The target is bacterial ribosome-binding factor A: MAARPMHANPDLAGIWEKPRRRPARVADTIKTEIALLLLRKIKDPRLTQVTITNVSVTDDLAMARVFYSVYEDAAAEEAGQGLLKATGFIRSHLAHVLSMRHVPKLLFLYDESLRRQADMERLFHEIEQEDGSKTD

The starting binder is a nanobody, numbered sequentially along its chain: QVQLQESGGGLVQPGGSLRLSCAASGFTDNDYAMRWYRQAPGEEREFVAFINSEGDITNYADSVKGRFTISRDNGKNTLYLQMNSLKPEDTAVYFCVATILFAGPSWGQGTQVTVSS

The two are predicted to dock like this:
């Protein structure tokens, strides 16, 4: 049973299988490469809690919105300062990896998702201890 | 699923040494950074040491610099903290922490270090 659109639709099949747009590919690369830099190369201790959660790039490739989060909310301001300090280093690396003369400008935006997730896990642990089913 | 298990804690006299280990399992590659934190009773957690995924970049809190050495053996997926010239102020529960791509940190359960006469 053939369920896929065809070229009786061949053109539609081609449209469905087109490569992702270049801004999306650039965003994926930026996300991965910044995350790897944080694990491999960055010396700034303010960045040890940083997780890159999402990256989006404008259609003209001029700007990348880089969303990040930290485990402890108190570290968020210092992490932002560390990312600003590291921007030149990060952009230099991206220029090499992306083979671009003008890499996107990086805008780091705080994302509270990891902190909210940690709060829920802490609440869940407290509920388990009240039931007497788990001790640490 | 990532799991971390610390060992090597115990009671030691001032000036003594201990070596902590953190066994890591559930990783599919070596792309994770590792840290040691410590928490004394009634205190907030304190950063102790950091090592990157390659093992060639380290950072230390000022209070332990020159006395503690962080290292890792990626062949054994094990993190170490060599603690020399221990002081009563180093008494705490020590936690290892791993950071991987796109996820928040994973923490061990901690191991107690007590420096007392």
């Amino acid at each position: 049973m053939a369920a896929r659109p065809m070229h009786a639709n061949p053109d539609l099949a081609g449209i469905w299988e087109k490569p992702r747009r270049r801004p999306a590919r650039v965003a994926d690369t930026i996300k991965t490469e910044i995350a790897l830099l944080l694990l491999r190369k960055i010396k700034d201790p303010r960045l040890t809690q940083v997780t890159i959660t999402n990256v989006s790039v404008t259609d003209d490739l001029a700007m990348a919105r880089v969303f990040y989060s930290v485990y402890e909310d108190a570290a968020a301001e210092e992490a932002g300062q560390g990312l600003l300090k590291a921007t030149g280093f990060i952009r230099s690396h991206l220029a090499h990896v992306l083979s671009m003369r003008h890499v996107p400008k990086l805008l780091f935006l705080y994302d509270e998702s990891l902190r909210r997730q940690a709060d829920m896990e802490r609440l869940f642990h407290e509920i388990e201890q009240e039931d007497g089913s788990k001790t640490d | 699923q990532v799991q971390l298990q610390e060992s090597g804690g115990g009671l030691v006299q001032p000036g003594g040494s201990l070596r902590l280990s953190c066994a890591a399992s559930g990783f599919t590659d070596n792309d994770y950074a590792m840290r040691w934190y410590r928490q004394a009773p009634g205190e907030e957690r304190e950063f102790v040491a950091f090592i990157n995924s390659e093992g060639d970049i380290t950072n230390y809190a000022d209070s332990v610099k020159g006395r503690f050495t962080i290292s890792r053996d990626n062949g054994k997926n094990t993190l170490y903290l060599q603690m020399n010239s221990l002081k009563p102020e180093d008494t705490a529960v020590y936690f290892c922490v791993a950071t991987i791509l796109f996820a928040g940190p994973s923490w061990g359960q901690g191991t107690q270090v007590t420096v007392s006469s």

All structures and binding outcomes here are computed, and none is measured.

Problem: True or false: the I57Q, F102L variant is predicted to bind better than the starting design.

Solution: False, it is predicted to underperform. Binder Ile57 (CDR2) originally rests against target Lys41 and Lys43, and binder Phe102 (CDR3) against target Lys31, Thr32 and Ala35. The variant cannot be placed reliably, so lost nonpolar packing is only a possible cause. The starting sequence remains the working design.

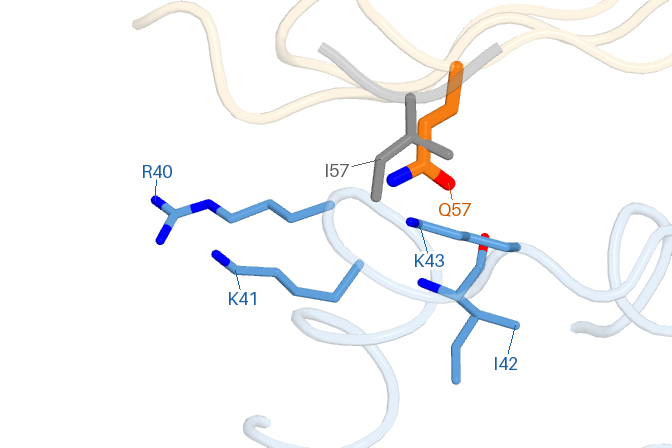
I57Q beside target Lys41 and Lys43, with the old side chain gray, the new one orange and target residues blue. Only one of the repeated predictions is pictured each time, with dashes for its possible hydrogen bonds; the text follows the consensus of the predictions, so the two can differ.

Problem: Describe the predicted binding consequence of N52F with G104Q.

Solution: Decline. It is a large one. Binder Asn52 (CDR2) lies against target Arg40 and hydrogen-bonds to its backbone, which a phenylalanine side chain cannot do. Binder Gly104 (CDR3) only grazes target Leu114. The variant's placement is uncertain, and either mutation could be responsible.

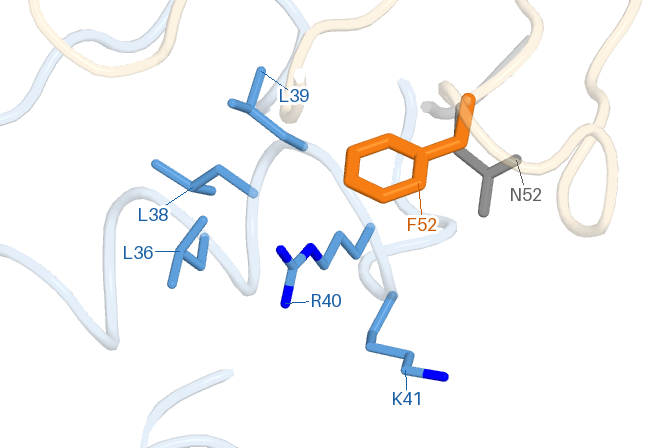
N52F, overlaid on the earlier pose, near target Leu39 and Arg40.

Problem: Can N52Y with E54V be regarded as beneficial for predicted engagement of the target?

Solution: No, the pair is predicted to be highly detrimental. In CDR2, a bulky ring replaces the Asn52 amide that bonds to target Arg40, and valine replaces Glu54, which brushes the same arginine. Crowding is plausible, but no dependable pose emerges to show it.

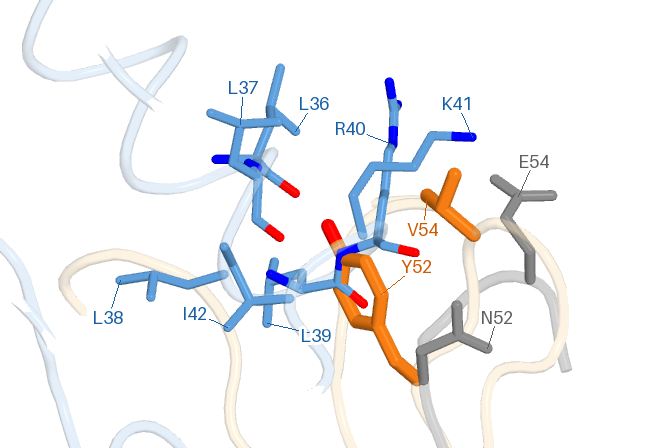
N52Y and E54V, overlaid on the earlier pose, near target Leu39, Arg40 and Lys41.

Problem: Assume I57F and T99I are introduced. Is binding predicted to drop?

Solution: No, it is predicted to rise, and both mutations enter the working design. Where binder Ile57 meets target Lys41 and Lys43, Phe57 spreads over target Lys43, Asp44, Pro45 and Thr48, suggesting that a broad ring suits this loop. Binder Ile99 (CDR3) keeps threonine's contact with target Leu39 and offers it a more hydrophobic partner. Elsewhere, binder Asp56 gains a salt bridge to target Lys43, and binder Glu54 takes over from Asn52 in packing against target Arg40. Neither mutation can be credited alone.

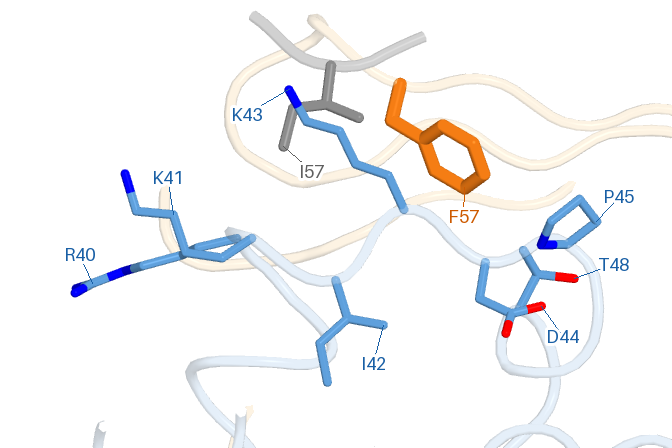
I57F beside target Lys43, Asp44, Pro45 and Thr48.

Problem: Say what I100S with L101V does to the modelled interaction.

Solution: It tightens the modelled interaction, and both CDR3 mutations are kept. Binder Leu101 touches Ala35, Leu36 and Leu39 on the target helix, whereas the shorter Val101 touches Thr32, Ala35 and Leu36. Binder Ile100 has no lasting target contact, and Ser100 only skims target Leu39. Valine may fit the helix better, or serine may help the loop settle.

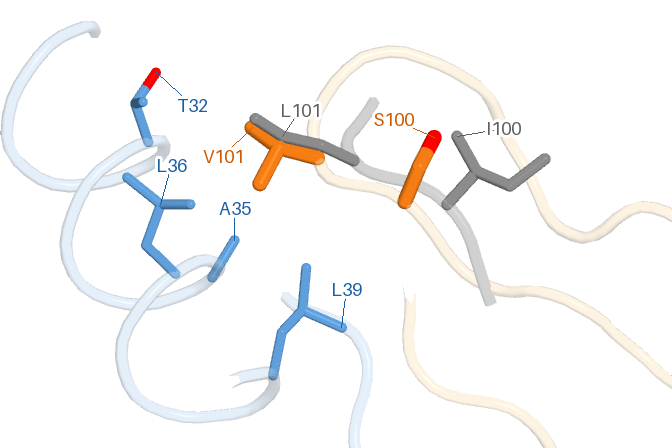
L101V and I100S beside target Thr32, Ala35, Leu36 and Leu39.

Problem: Does R35F with S100N strengthen the binder's predicted hold?

Solution: No, predicted binding gets much weaker. Binder Arg35 (CDR1) hydrogen-bonds to the backbone of target Thr48. Phe35 lies against target Thr48 and Gln49 but cannot supply that bond, and binder Asn59 also loses its bond to Thr48. Binder Asn100 skims target Leu39 as serine does, so the missing polar contacts are the likelier cause.

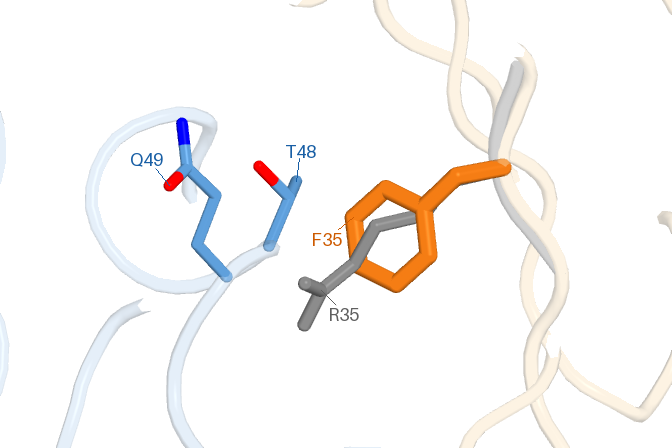
R35F beside target Thr48 and Gln49, with the old binder overlaid on the new pose.

Problem: True or false: the S53G, I99V variant is predicted to bind better than the working design.

Solution: False, it is predicted to do far worse. Binder Ser53 (CDR2) bonds to the backbone of target Leu39 through both its own backbone and its hydroxyl, and glycine keeps only the backbone link. Binder Val99 scarcely reaches the leucine that Ile99 presses against. Both mutations thus appear to erode the grip on one target residue.

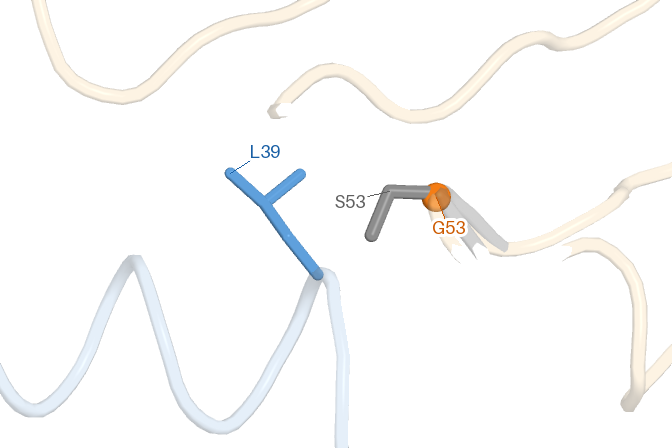
S53G beside target Leu39, with the old binder overlaid on the new pose.

Problem: What is the expected binding consequence of N52Y with E54I?

Solution: Decline. The expected loss is steep. The mutations replace binder Asn52, which bonds to the backbone of target Arg40, and binder Glu54, which leans on that arginine. A ring at position 52 again accompanies an unreliable pose, so the new contacts are unknown.

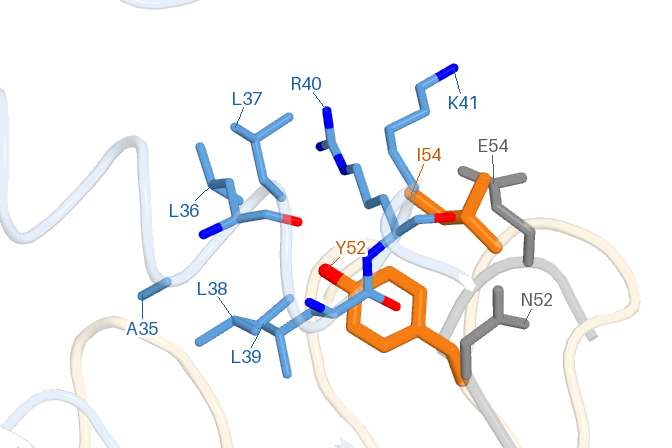
N52Y and E54I, overlaid on the earlier pose, near target Leu39 and Arg40.

Problem: Can S53G with S100T be considered beneficial for predicted binding?

Solution: No, it is predicted to be very harmful. Binder Gly53 again lacks the hydroxyl bond to target Leu39, which binder Thr100, like serine, only grazes. Binder Phe57 also loses contact with target Asp44 and Thr48. Since Ile99 is intact this time, the case for the Ser53 hydroxyl grows, although glycine's flexibility could also matter.

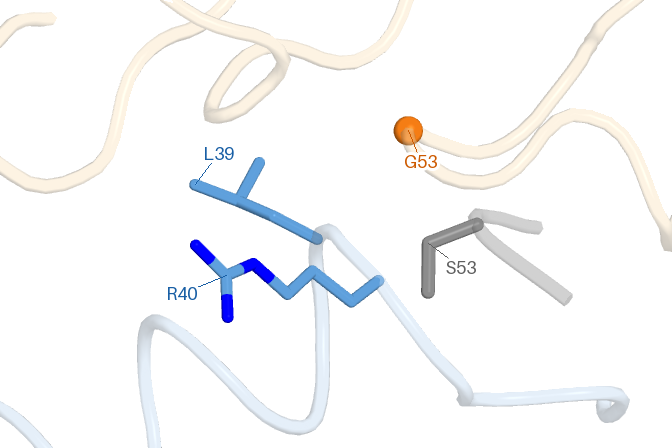
S53G beside target Leu39 and Arg40.

Problem: Suppose E54I and V101L are introduced. Is binding predicted to drop?

Solution: Yes, it is predicted to drop. Binder Ile54 still touches target Arg40 but lacks glutamate's complementary charge. Restoring binder Leu101 trades target Thr32 for Leu39, while binder Ile99 loses its packing there. Competition for Leu39 and the missing charge are both plausible causes.

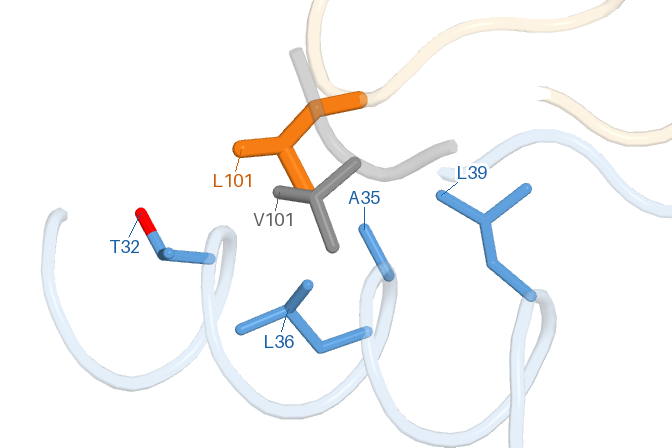
V101L beside target Thr32, Ala35, Leu36 and Leu39.

Problem: Say what N59S with P105L does to the computed interaction.

Solution: It tightens the computed interaction, and both mutations join the working design. Binder Asn59 (CDR2) touches and hydrogen-bonds to target Pro45 and Thr48, whereas Ser59 merely rests against Pro45. Neither proline nor leucine at binder position 105 (CDR3) contacts the target consistently. Binder Ala33 gains packing with target Leu39, but binder Phe57 leaves target Thr48. These contacts do not readily explain the gain.

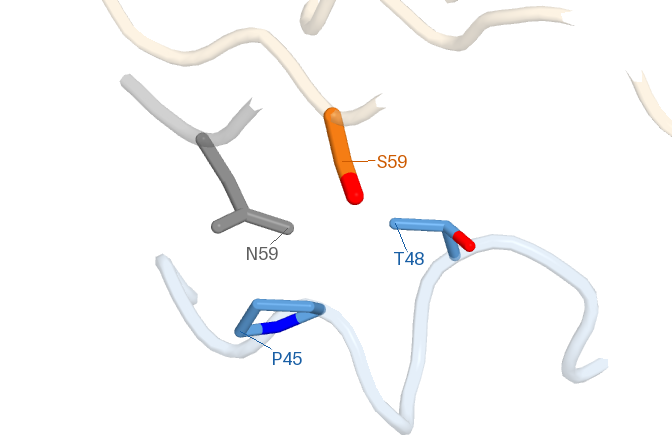
N59S beside target Pro45 and Thr48.

Problem: Does D31N with S100Y strengthen the binder's predicted hold?

Solution: No, predicted binding weakens. Binder Asp31 (CDR1) forms a salt bridge with target Arg40, while neutral Asn31 touches target Leu36 instead. Binder Tyr100, despite its size, still only brushes target Leu39. Binder Glu54 picks up a salt bridge to Arg40, apparently without making up the loss.

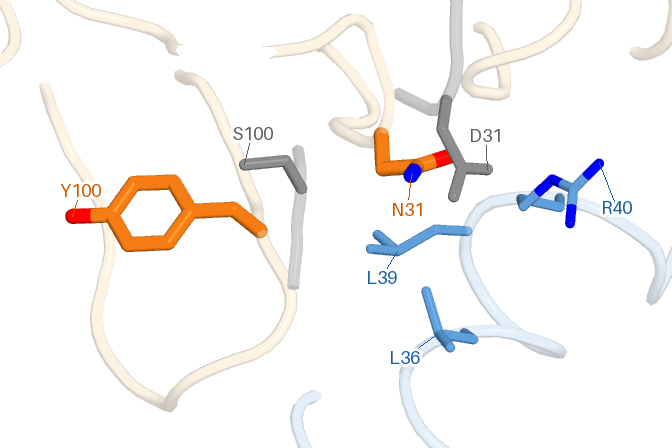
D31N and S100Y beside target Leu36, Leu39 and Arg40.

Problem: True or false: the F50L, S53A variant is expected to outperform the working design in binding.

Solution: False, it is expected to fall far short. In CDR2, leucine replaces the Phe50 ring that sits against target Thr48, and alanine removes the Ser53 hydroxyl that bonds to target Leu39. Either loss could matter, and the modelled complex is too uncertain to show new contacts.

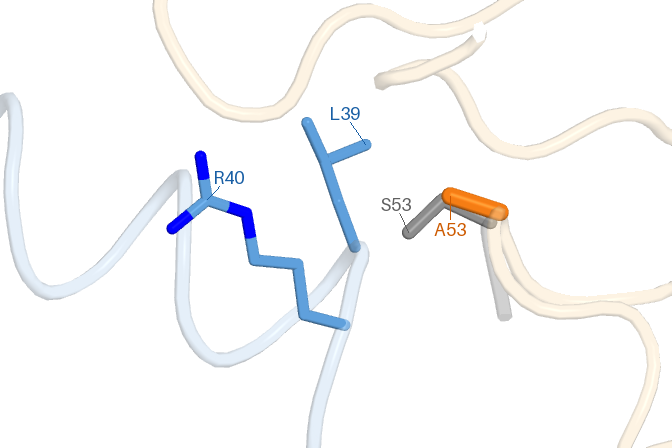
S53A, overlaid on the earlier pose, near target Leu39 and Arg40.

Problem: Give a verdict on the predicted binding consequence of D56N with F57E.

Solution: Decline. The fall is large. In CDR2, Asn56 gives up aspartate's salt bridge to target Lys43 and only grazes target Arg40. Binder Glu57 retains contact with Lys43 but not with target Asp44 or Pro45, and Asp44 may repel it. New hydrogen bonds from binder Arg35 to the backbone of target Gln49 and Val50 do not appear to compensate.

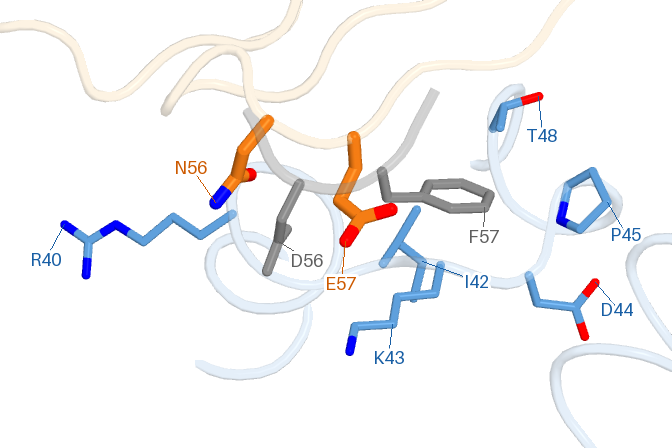
F57E and D56N beside target Arg40, Lys43, Asp44 and Pro45.

Problem: Can N52F with S100L be regarded as beneficial for modelled engagement?

Solution: No, it is predicted to be strongly detrimental. The binder loses the Asn52 amide that bonds to target Arg40, along with Ser100, which hardly meets target Leu39. No trustworthy pose results. Every variant with a ring at position 52 behaves this way, which points to that site, although it is never mutated alone.

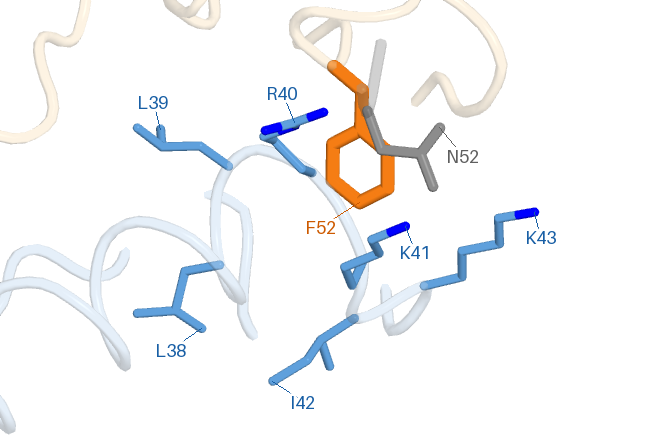
N52F near target Leu39, Arg40 and Lys41.

The best design overall carries I57F, T99I, I100S, L101V, N59S and P105L. Its interface is confidently modelled, and it is predicted to bind far better than the start.

Its sequence is: QVQLQESGGGLVQPGGSLRLSCAASGFTDNDYAMRWYRQAPGEEREFVAFINSEGDFTSYADSVKGRFTISRDNGKNTLYLQMNSLKPEDTAVYFCVAISVFAGLSWGQGTQVTVSS

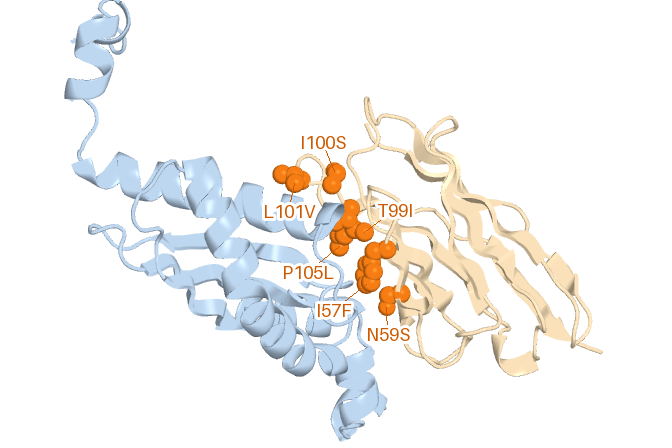
The whole final complex, with the target pale blue, the binder pale orange and side chains that differ from the start as orange spheres.

The predictions favor a binder that grips the target helix around Leu39 and Arg40 and the loop that follows. Because the mutations come in pairs, preferences at single positions are inferences. Small polar side chains, Asn52 and Ser53, bond to the target backbone at the helix end, and binder Arg35 does so at target Thr48. Acidic binder Asp31 and Asp56 pair with target Arg40 and Lys43, respectively.

For packing, the predictions favor the binder's aromatic Phe50 and Phe57 against the target loop, and its branched, hydrophobic Ile99 and Val101 against the helix. Framework residues Tyr37, Arg45, Phe47 and Trp107 add contacts around target Gln49 and Tyr71, though no variant tests them. The changes the predictions disfavor in the binder are rings at 35 or 52, loss of the hydroxyl at 53, neutral replacements at 31 or 56, and polar or acidic side chains at 57.